The binder covers a largely aromatic face of a CSD domain-containing protein from Aspergillus, where several strands meet the loops around them. It is an antibody Fv, with a heavy chain (HC) and a light chain (LC), each numbered sequentially. Nothing here comes from a binding experiment: every structure and outcome is computed.

Target sequence: MPQGVVVFFDPQGYGVISQDSSEQKFPFYGTDIVVGEDEEPSFPHPTTKVQFEVEEQDGQKLAVKIKFIN

Starting design: VH: EVQLVESGGDLVKPGGSLKLSCAASGFTFSDYWMSWVRQTPDKRLEWVATIHPEYDFTYYPDTVKGRFTISRDNAKNTLYLQMSSLKSEDTAMYYCTRKTPRWDERGNYMDYWGQGTSVTVSS VL: NIMMTQSPSSLAVSAGEKVTMNCKSSQSLLLKLSGKNSLAWYQQKPGQSPKLLIYWASIRDSGVPDRFTGSGSGTDFTLTISSVQTEDLAVYYCHQELRLDRSTFGGGTKLEIK

Co-folded model of the target and the binder:
């Protein structure tokens, strides 16, 4: 699974992840952050490390199923 | 003295194409999200397209997806809207808008609007 | 898509009177990660482009007079002008951007001054 870091996250719920080693950038929505069943996600601050999947939508690639990692 | 000056509006026939431009000055263009918003003759406002300040991430409503392309040239401080397969319902005043920068806690709102350029699609 | 319904569609008041106008969304505009409502108000005076008035439902943009107050949360939002001035003649639009690809405006409220 791809890993990367959060570059920024806007309070409007939109952000960008930079994939490790490739430095390719993927937009994401805060609603695509996954957590355990009764958990709420933390705010994805810049430099937050993540694991994610890539999904293509309308010819653009997005980061989805985003999990915070250490 | 932020300025946004739209140009390229015209009278076109259905099925035609048109490219709008927006010249930006008075701010660091490459730091800002940019959008196009149109106002139809009945005065309704409709969002048309948004583009990321650095990466070519673009967003469109279903009504224009596949027909309109937003782009920018950060070296020329210019925003573009390429319109194709134009329909009568695309008749509107087209505004270039600046959103707040991505680091601003005020969110992603349209804090400056140009004067608009008029597009009429008519047989 | 999120429907935005504004009411009334128009009203006329005398200078100095209080004005209240409403905006209702078809779903909540609350952004859970930030705790903020993704709602803005724009003012469009005759012959002019729209101008940002209120963001985050209740925060005045720089230079907006104190008489303008935004309030509400979730699905129900209000713009209030405490003492209307003649220069407040305009159409007022509410706007939501819960997601960047699903931005919508209300139909507007036209304010006239007697």
């Amino acid at each position: 699974m791809p890993q990367g870091v959060v570059v920024f996250f806007d309070p409007q719920g939109y952000g960008v992840i930079s994939q490790d080693s490739s430095e390719q950038k993927f937009p994401f929505y805060g609603t695509d952050i996954v957590v355990g069943e009764d958990e709420e996600p933390s705010f994805p601050h810049p430099t937050t490390k993540v694991q994610f999947e890539v999904e293509e939508q309308d010819g653009q690639k997005l980061a989805v199923k985003i999990k915070f990692i250490n | 003295e932020v300025q946004l000056v739209e140009s390229g509006g015209d009278l076109v026939k259905p099925g035609g194409s048109l490219k709008l431009s927006c010249a930006a000055s008075g701010f660091t263009f490459s730091d800002y999200w940019m959008s196009w918003v149109r106002q139809t003759p009945d005065k309704r406002l409709e969002w048309v397209a948004t583009i990321h300040p650095e990466y070519d991430f673009t967003y469109y409503p279903d009504t224009v997806k596949g027909r309109f392309t937003i782009s920018r040239d950060n070296a020329k401080n210019t925003l573009y809207l390429q319109m194709s397969s134009l329909k009568s319902e695309d008749t509107a005043m087209y505004y270039c808008t600046r959103k707040t920068p991505r680091w601003d806690e005020r969110g992603n709102y349209m804090d400056y609007w140009g004067q608009g350029t008029s597009v009429t699609v008519s047989s | 898509n999120i429907m935005m319904t504004q009411s009334p569609s128009s009203l006329a008041v005398s200078a100095g009177e209080k004005v209240t106008m409403n905006c209702k969304s078809s779903q909540s505009l609350l952004l859970k990660l930030s705790g903020k409502n993704s709602l803005a108000w724009y003012q469009q005076k005759p012959g002019q482009s729209p101008k940002l008035l209120i963001y985050w439902a209740s925060i005045r943009d720089s230079g907006v007079p104190d008489r303008f107050t935004g309030s509400g949360s979730g699905t129900d939002f209000t713009l209030t002008i405490s003492s209307v001035q003649t220069e407040d003649l305009a159409v007022y639009y509410c706007h939501q951007e819960l997601r960047l690809d699903r931005s919508t405006f209300g139909g507007g409220t036209k304010l006239e001054i007697k």

Binder residues carry an HC or LC label, and unlabelled residues belong to the target. At the start, the HC lies across the strand residues F8, Y14, V16 and K25 to P27, while the LC gathers around the loop at P11 and Q12 and reaches F9 and Y29.

## Mutant 1

HC T58->K with LC S38->N, binder against the target: a predicted improvement on the running best, here the starting design. HC 58 hydrogen bonds to Q60 through its backbone either way. LC S38 hydrogen bonds to Q12; the longer asparagine does too, while also bonding to its backbone and packing against it.

Nearby, HC N108 gains hydrogen bonds to Q12 and Y14, while HC H52 leaves F8 and HC Y59 leaves Y14. Closer engagement of Q12 may explain the gain, though neither replacement is tested alone. Both carry forward.

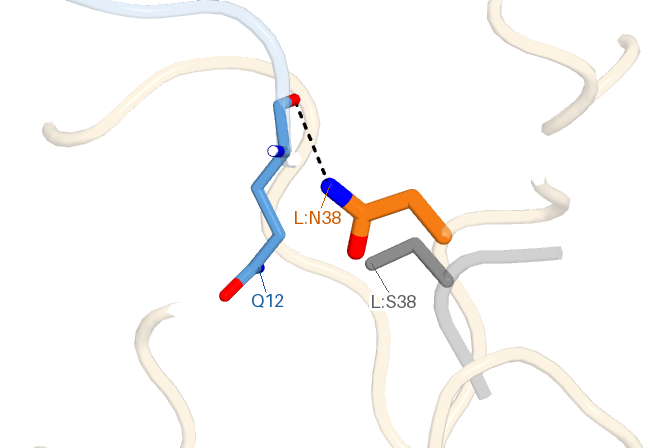
LC S38->N beside Q12, with the old side chain gray, the new one orange and target residues blue. Here and below, any dashes link polar atoms that lie close in one sampled model; the text counts only contacts that most of the models share.

## Mutant 2

Assuming the binder acquires HC G107->R and LC L33->F, the complex is predicted to be less stable. Beforehand, HC G107 only grazes D10 and Q12, and LC L33 nestles against F9, G30 and P41. The mutant cannot be placed confidently, so its new contacts are unknown. Both replacements add bulk, and either might crowd the interface.

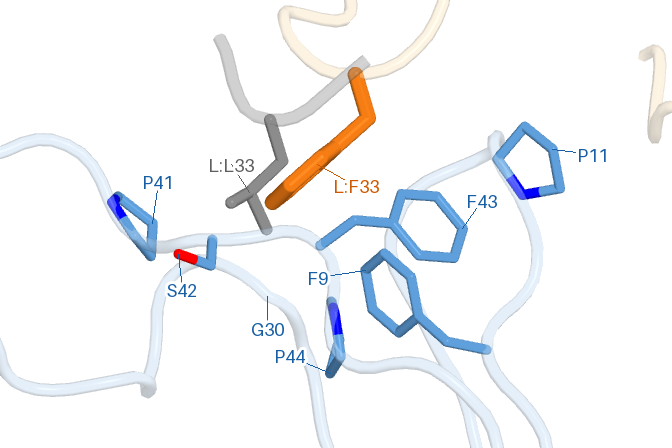
LC L33->F with F9, P11, G30 and P41 to P44.

## Mutant 3

Against the running best, the mutant with HC K58->N and LC L31->Q roughly ties on predicted affinity. The backbone bond from HC 58 to Q60 survives, as suits a contact that needs no particular side chain. LC 31 trades packing on Q12 for packing on G13, apparently an even exchange. Neither replacement is kept.

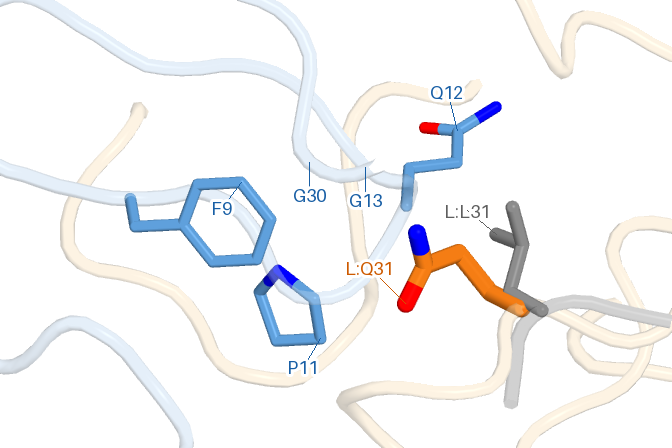
LC L31->Q near F9, P11, Q12, G13 and G30.

## Mutant 4

HC F57->Y, HC K58->V and LC W56->T, binder against the target: a large predicted regression from the running best. HC F57 normally lies against V16, K25, F26 and P27, HC K58 bonds to Q60, and LC W56 rests on P11. No reliable binding geometry emerges afterwards. An added hydroxyl may fit poorly in the greasy patch, or threonine may cover too little of P11, but the causes cannot be separated.

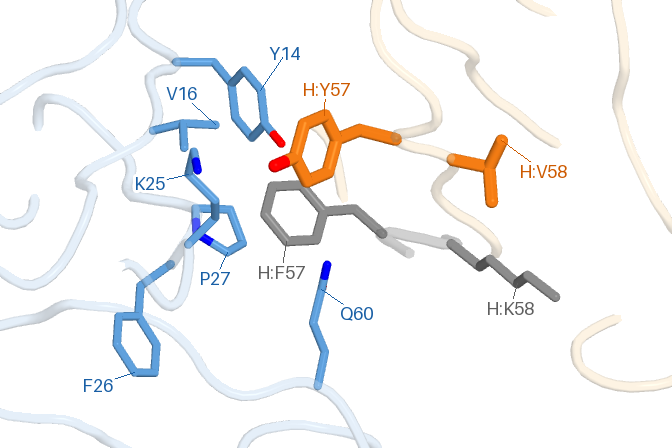
HC F57->Y and HC K58->V with Y14, V16, K25, F26, P27 and Q60.

## Mutant 5

With HC Y59->H and LC R99->S, the complex is expected to be much less stable. HC Y59 only skims P27, Y29 and Q60, whereas LC R99 packs against Y29 and hydrogen bonds to Q57. The mutant's placement is uncertain. Serine is probably too short to stand in for arginine here, though the histidine may also contribute.

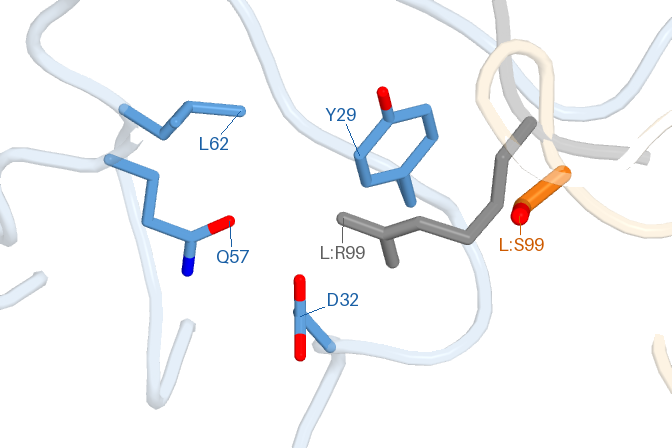
LC R99->S with Y29, D32, Q57 and L62.

## Mutant 6

Against the running best, the mutant with HC Y109->R and LC S34->L loses heavily on predicted affinity. HC Y109 packs on Q12, and LC S34 sits against P11 and hydrogen bonds to its backbone. The new arrangement is unresolved, but leucine has no hydroxyl to make that bond, and arginine puts a flexible charge where a ring was. Either could unsettle the hold on this loop.

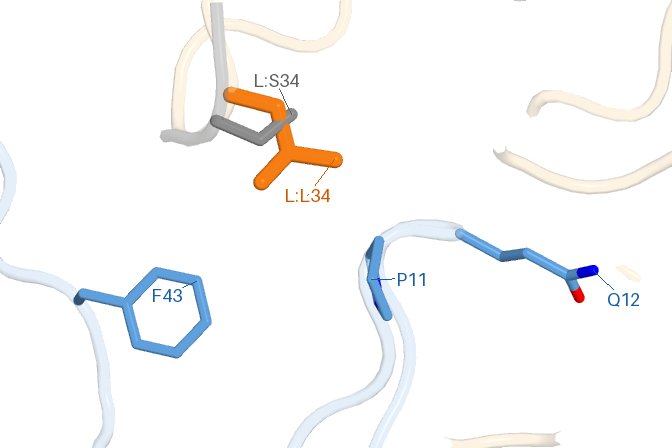
LC S34->L near P11, Q12 and F43.

## Mutant 7

HC R102->P with HC W103->G, binder against the target: an improvement on the running best, as modelled. Proline packs on F8 just as the arginine does. HC W103 has no lasting target contact, but the glycine replacing it bonds to D10 through its backbone. LC N38 meanwhile loses its bond to the Q12 backbone.

Proline restricts a backbone and glycine frees it, so together they may help CDR-H3 settle against the target. Both join the running best.

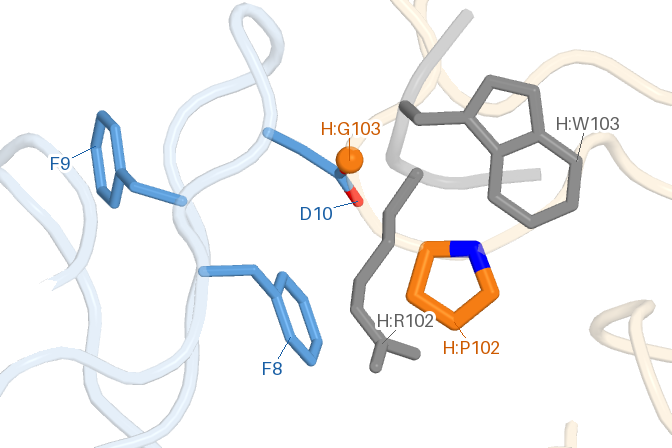
HC R102->P and HC W103->G beside F8, F9 and D10.

## Mutant 8

Assuming the binder acquires HC Y59->D and HC G107->S, the computed complex is far less stable. The original residues make only glancing contacts, HC Y59 with P27, Y29 and Q60, and HC G107 with Q12. With no trustworthy structure for the mutant, contacts do not explain the loss. Both positions have now appeared in two losing mutants, so they may matter for shaping the binder's loops.

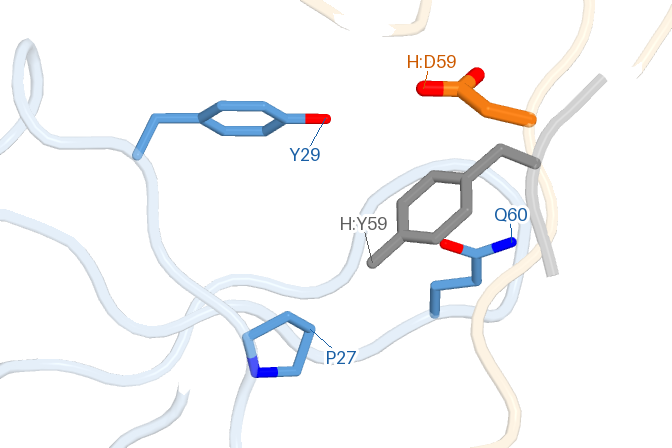
HC Y59->D with P27, Y29 and Q60.

## Mutant 9

Against the running best, the mutant with LC L31->W and LC L100->W falls far behind on predicted affinity. LC 31 spreads from Q12 onto F9, G13 and G30. LC 100 keeps Y14 and adds G15 and P27, but loses its backbone bond to Y29, and LC L33 comes off G30. Touching more of the target need not mean fitting it better: the big rings may displace well-seated neighbours.

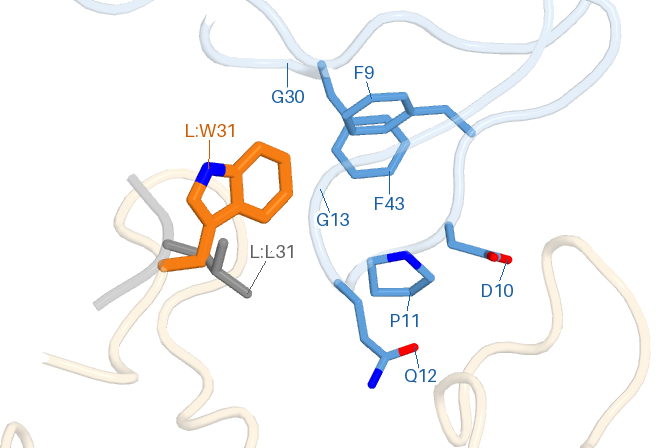
LC L31->W with F9 to G13, G30 and F43.

## Mutant 10

LC N38->Y with LC D101->K, binder against the target: a steep predicted regression from the running best. At this stage LC N38 only brushes Q12, and LC D101 brushes Y29 and Q57. The mutant has no dependable placement. A bulky ring beside Q12 or the charge reversal could be responsible, but the old contacts cannot settle it.

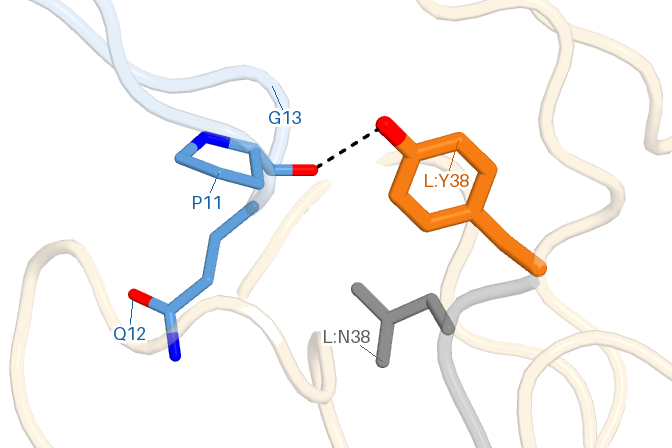
LC N38->Y beside P11, Q12 and G13.

## Mutant 11

Given HC P102->T and LC L31->R, the complex is predicted to be less stable. Threonine still packs on F8 and arginine still packs on Q12, so the contacts offer no explanation. Losing proline's stiffness or bringing a charge against the target loop are possible costs.

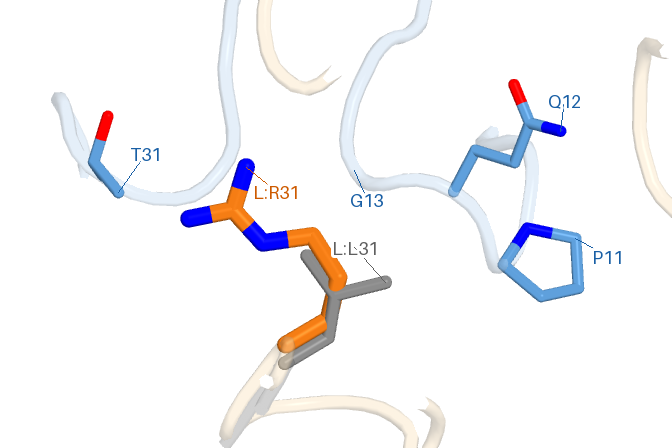
LC L31->R near P11, Q12, G13 and T31.

## Mutant 12

Against the running best, the mutant with HC K58->N, HC G103->H and LC R99->M loses on predicted affinity. HC 58 slips to a faint contact with Q60, and HC 103 gives up its backbone bond to D10. Methionine preserves the packing on Y29. Since HC K58->N also appears in a tie, suspicion falls more on the other two replacements, particularly the loss of glycine.

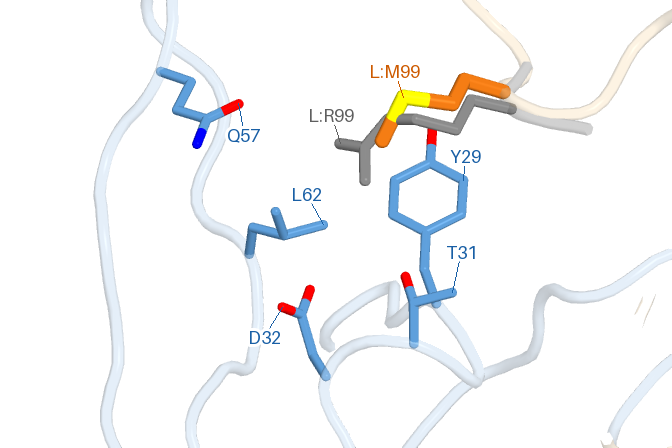
LC R99->M with Y29, T31, D32, Q57 and L62.

## Mutant 13

HC N108->S, HC Y109->W and LC L100->M, binder against the target: a computed improvement on the running best. Serine keeps the backbone bond to Q12 but drops the packing on Y14. Tryptophan packs on Q12 as tyrosine does, and methionine stays on Y14 without leucine's backbone bond to Y29. LC N38 regains the Q12 backbone, while HC G103 loses D10.

These contacts do not obviously add up to a gain, though a better fit around Q12 is plausible. All three replacements carry forward.

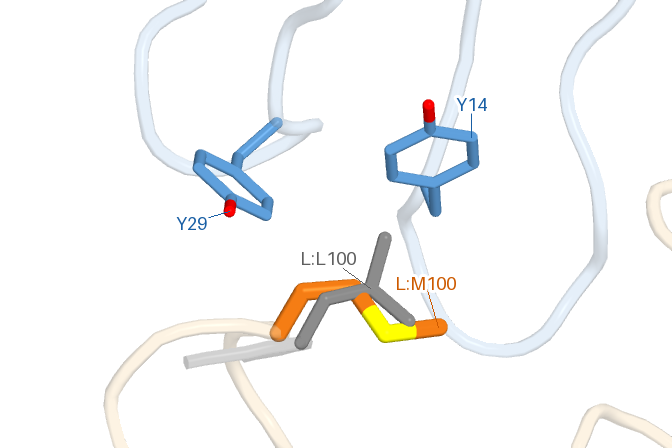
LC L100->M with Y14 and Y29.

## Mutant 14

Assuming the binder acquires HC F57->L and LC R99->G, the modelled complex is much less stable. HC F57 packs on K25 and P27, but leucine merely grazes V16 and P27. Glycine likewise gives up the packing of LC R99 on Y29. HC H52 returns to F8 and LC D101 bonds to Y29, while LC N38 loses the Q12 backbone. The new contacts apparently cannot make up for thinning two packing sites at once.

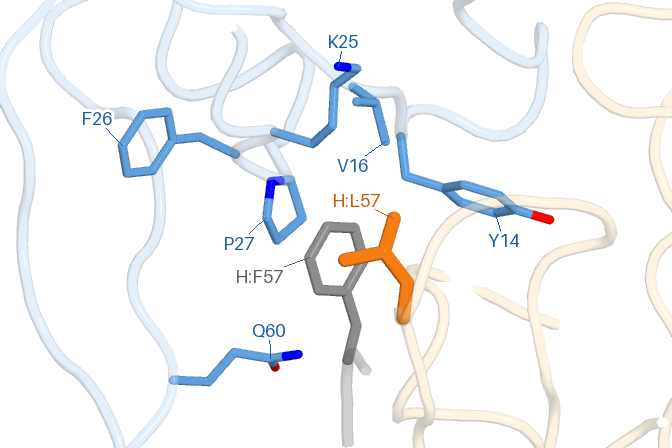
HC F57->L with Y14, V16, K25, F26, P27 and Q60.

## Mutant 15

Against the running best, the mutant with LC W56->L and LC R99->N about ties on predicted affinity. Leucine keeps the tryptophan's contact with P11 but not Q12, and asparagine still packs on Y29. LC L31 picks up F9 and LC M100 makes a backbone bond to Y29. Medium-sized side chains seem adequate here, perhaps helped by those adjustments. The running best is unchanged.

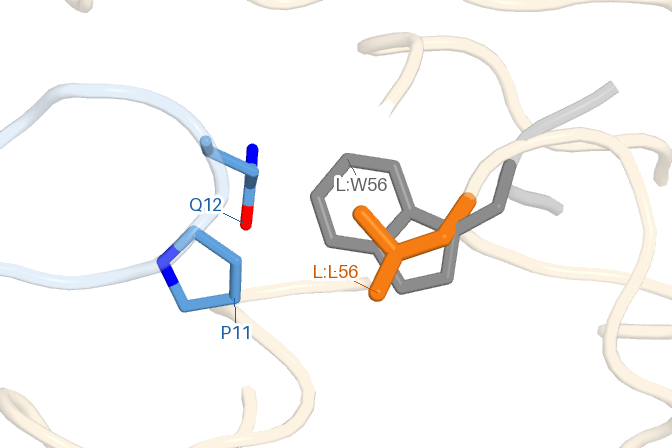
LC W56->L beside P11 and Q12.

## Mutant 16

LC N38->S with LC E97->M, binder against the target: a predicted improvement on the running best. The restored serine hydrogen bonds to Q12, in place of asparagine's packing and its bond to the Q12 backbone. LC E97 hardly reaches Q12, whereas methionine packs against it and bonds to it through the main chain. HC G103 recovers D10, and HC W109 leaves Q12.

An uncharged, flexible side chain may seat Q12 better, although the credit belongs to the pair. Both are kept.

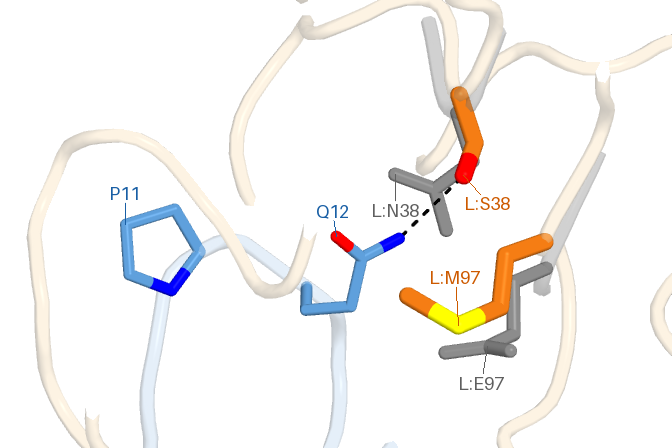
LC N38->S and LC E97->M beside P11 and Q12.

## What the target wants

Mutant 16 is the best design overall, predicted to bind far better than the start, with moderate confidence in its modelled interface. It carries HC T58->K, R102->P, W103->G, N108->S and Y109->W, plus LC E97->M and L100->M.

Final design: VH: EVQLVESGGDLVKPGGSLKLSCAASGFTFSDYWMSWVRQTPDKRLEWVATIHPEYDFKYYPDTVKGRFTISRDNAKNTLYLQMSSLKSEDTAMYYCTRKTPPGDERGSWMDYWGQGTSVTVSS VL: NIMMTQSPSSLAVSAGEKVTMNCKSSQSLLLKLSGKNSLAWYQQKPGQSPKLLIYWASIRDSGVPDRFTGSGSGTDFTLTISSVQTEDLAVYYCHQMLRMDRSTFGGGTKLEIK

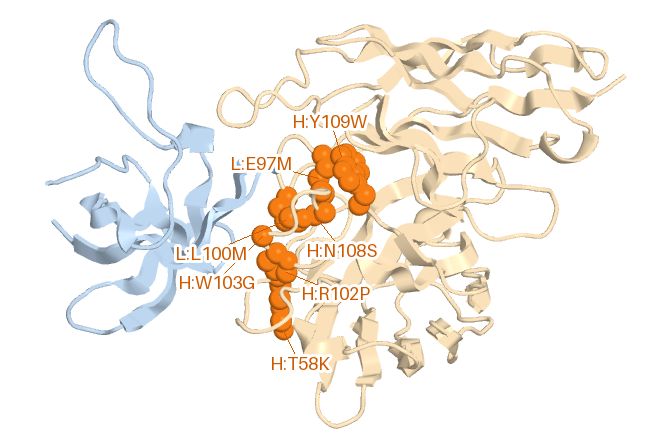
The whole final complex, with the target pale blue, the binder pale orange and side chains that differ from the start as orange spheres.

The predictions favor surrounding Q12 with hydrogen bonds and uncharged packing: a small polar residue at LC 38, methionine at LC 97, leucine at LC 31 and the backbone of HC 108. P11 suits serine at LC 34 and a sizeable hydrophobe at LC 56. Near F8 and D10, the preferred pairing is proline and glycine at HC 102 and 103.

On the strands, the predictions favor keeping HC F57 against K25 to P27, and a side chain at LC 99 long enough to pack on Y29. HC W33, H52 and Y59 meet Y14, HC Y55 covers V16 and K25, LC L33 lies against F9, and HC K65 forms a salt bridge with D58. Several of these are never varied, so their preferences remain untested.

Because replacements come in groups, the warnings are inferences. The predictions argue against large rings at LC 31, 33, 38 and 100, against shrinking HC 57 or cutting LC 99 to serine or glycine, and against replacing HC Y59 or HC G107 simply because their contacts look slight.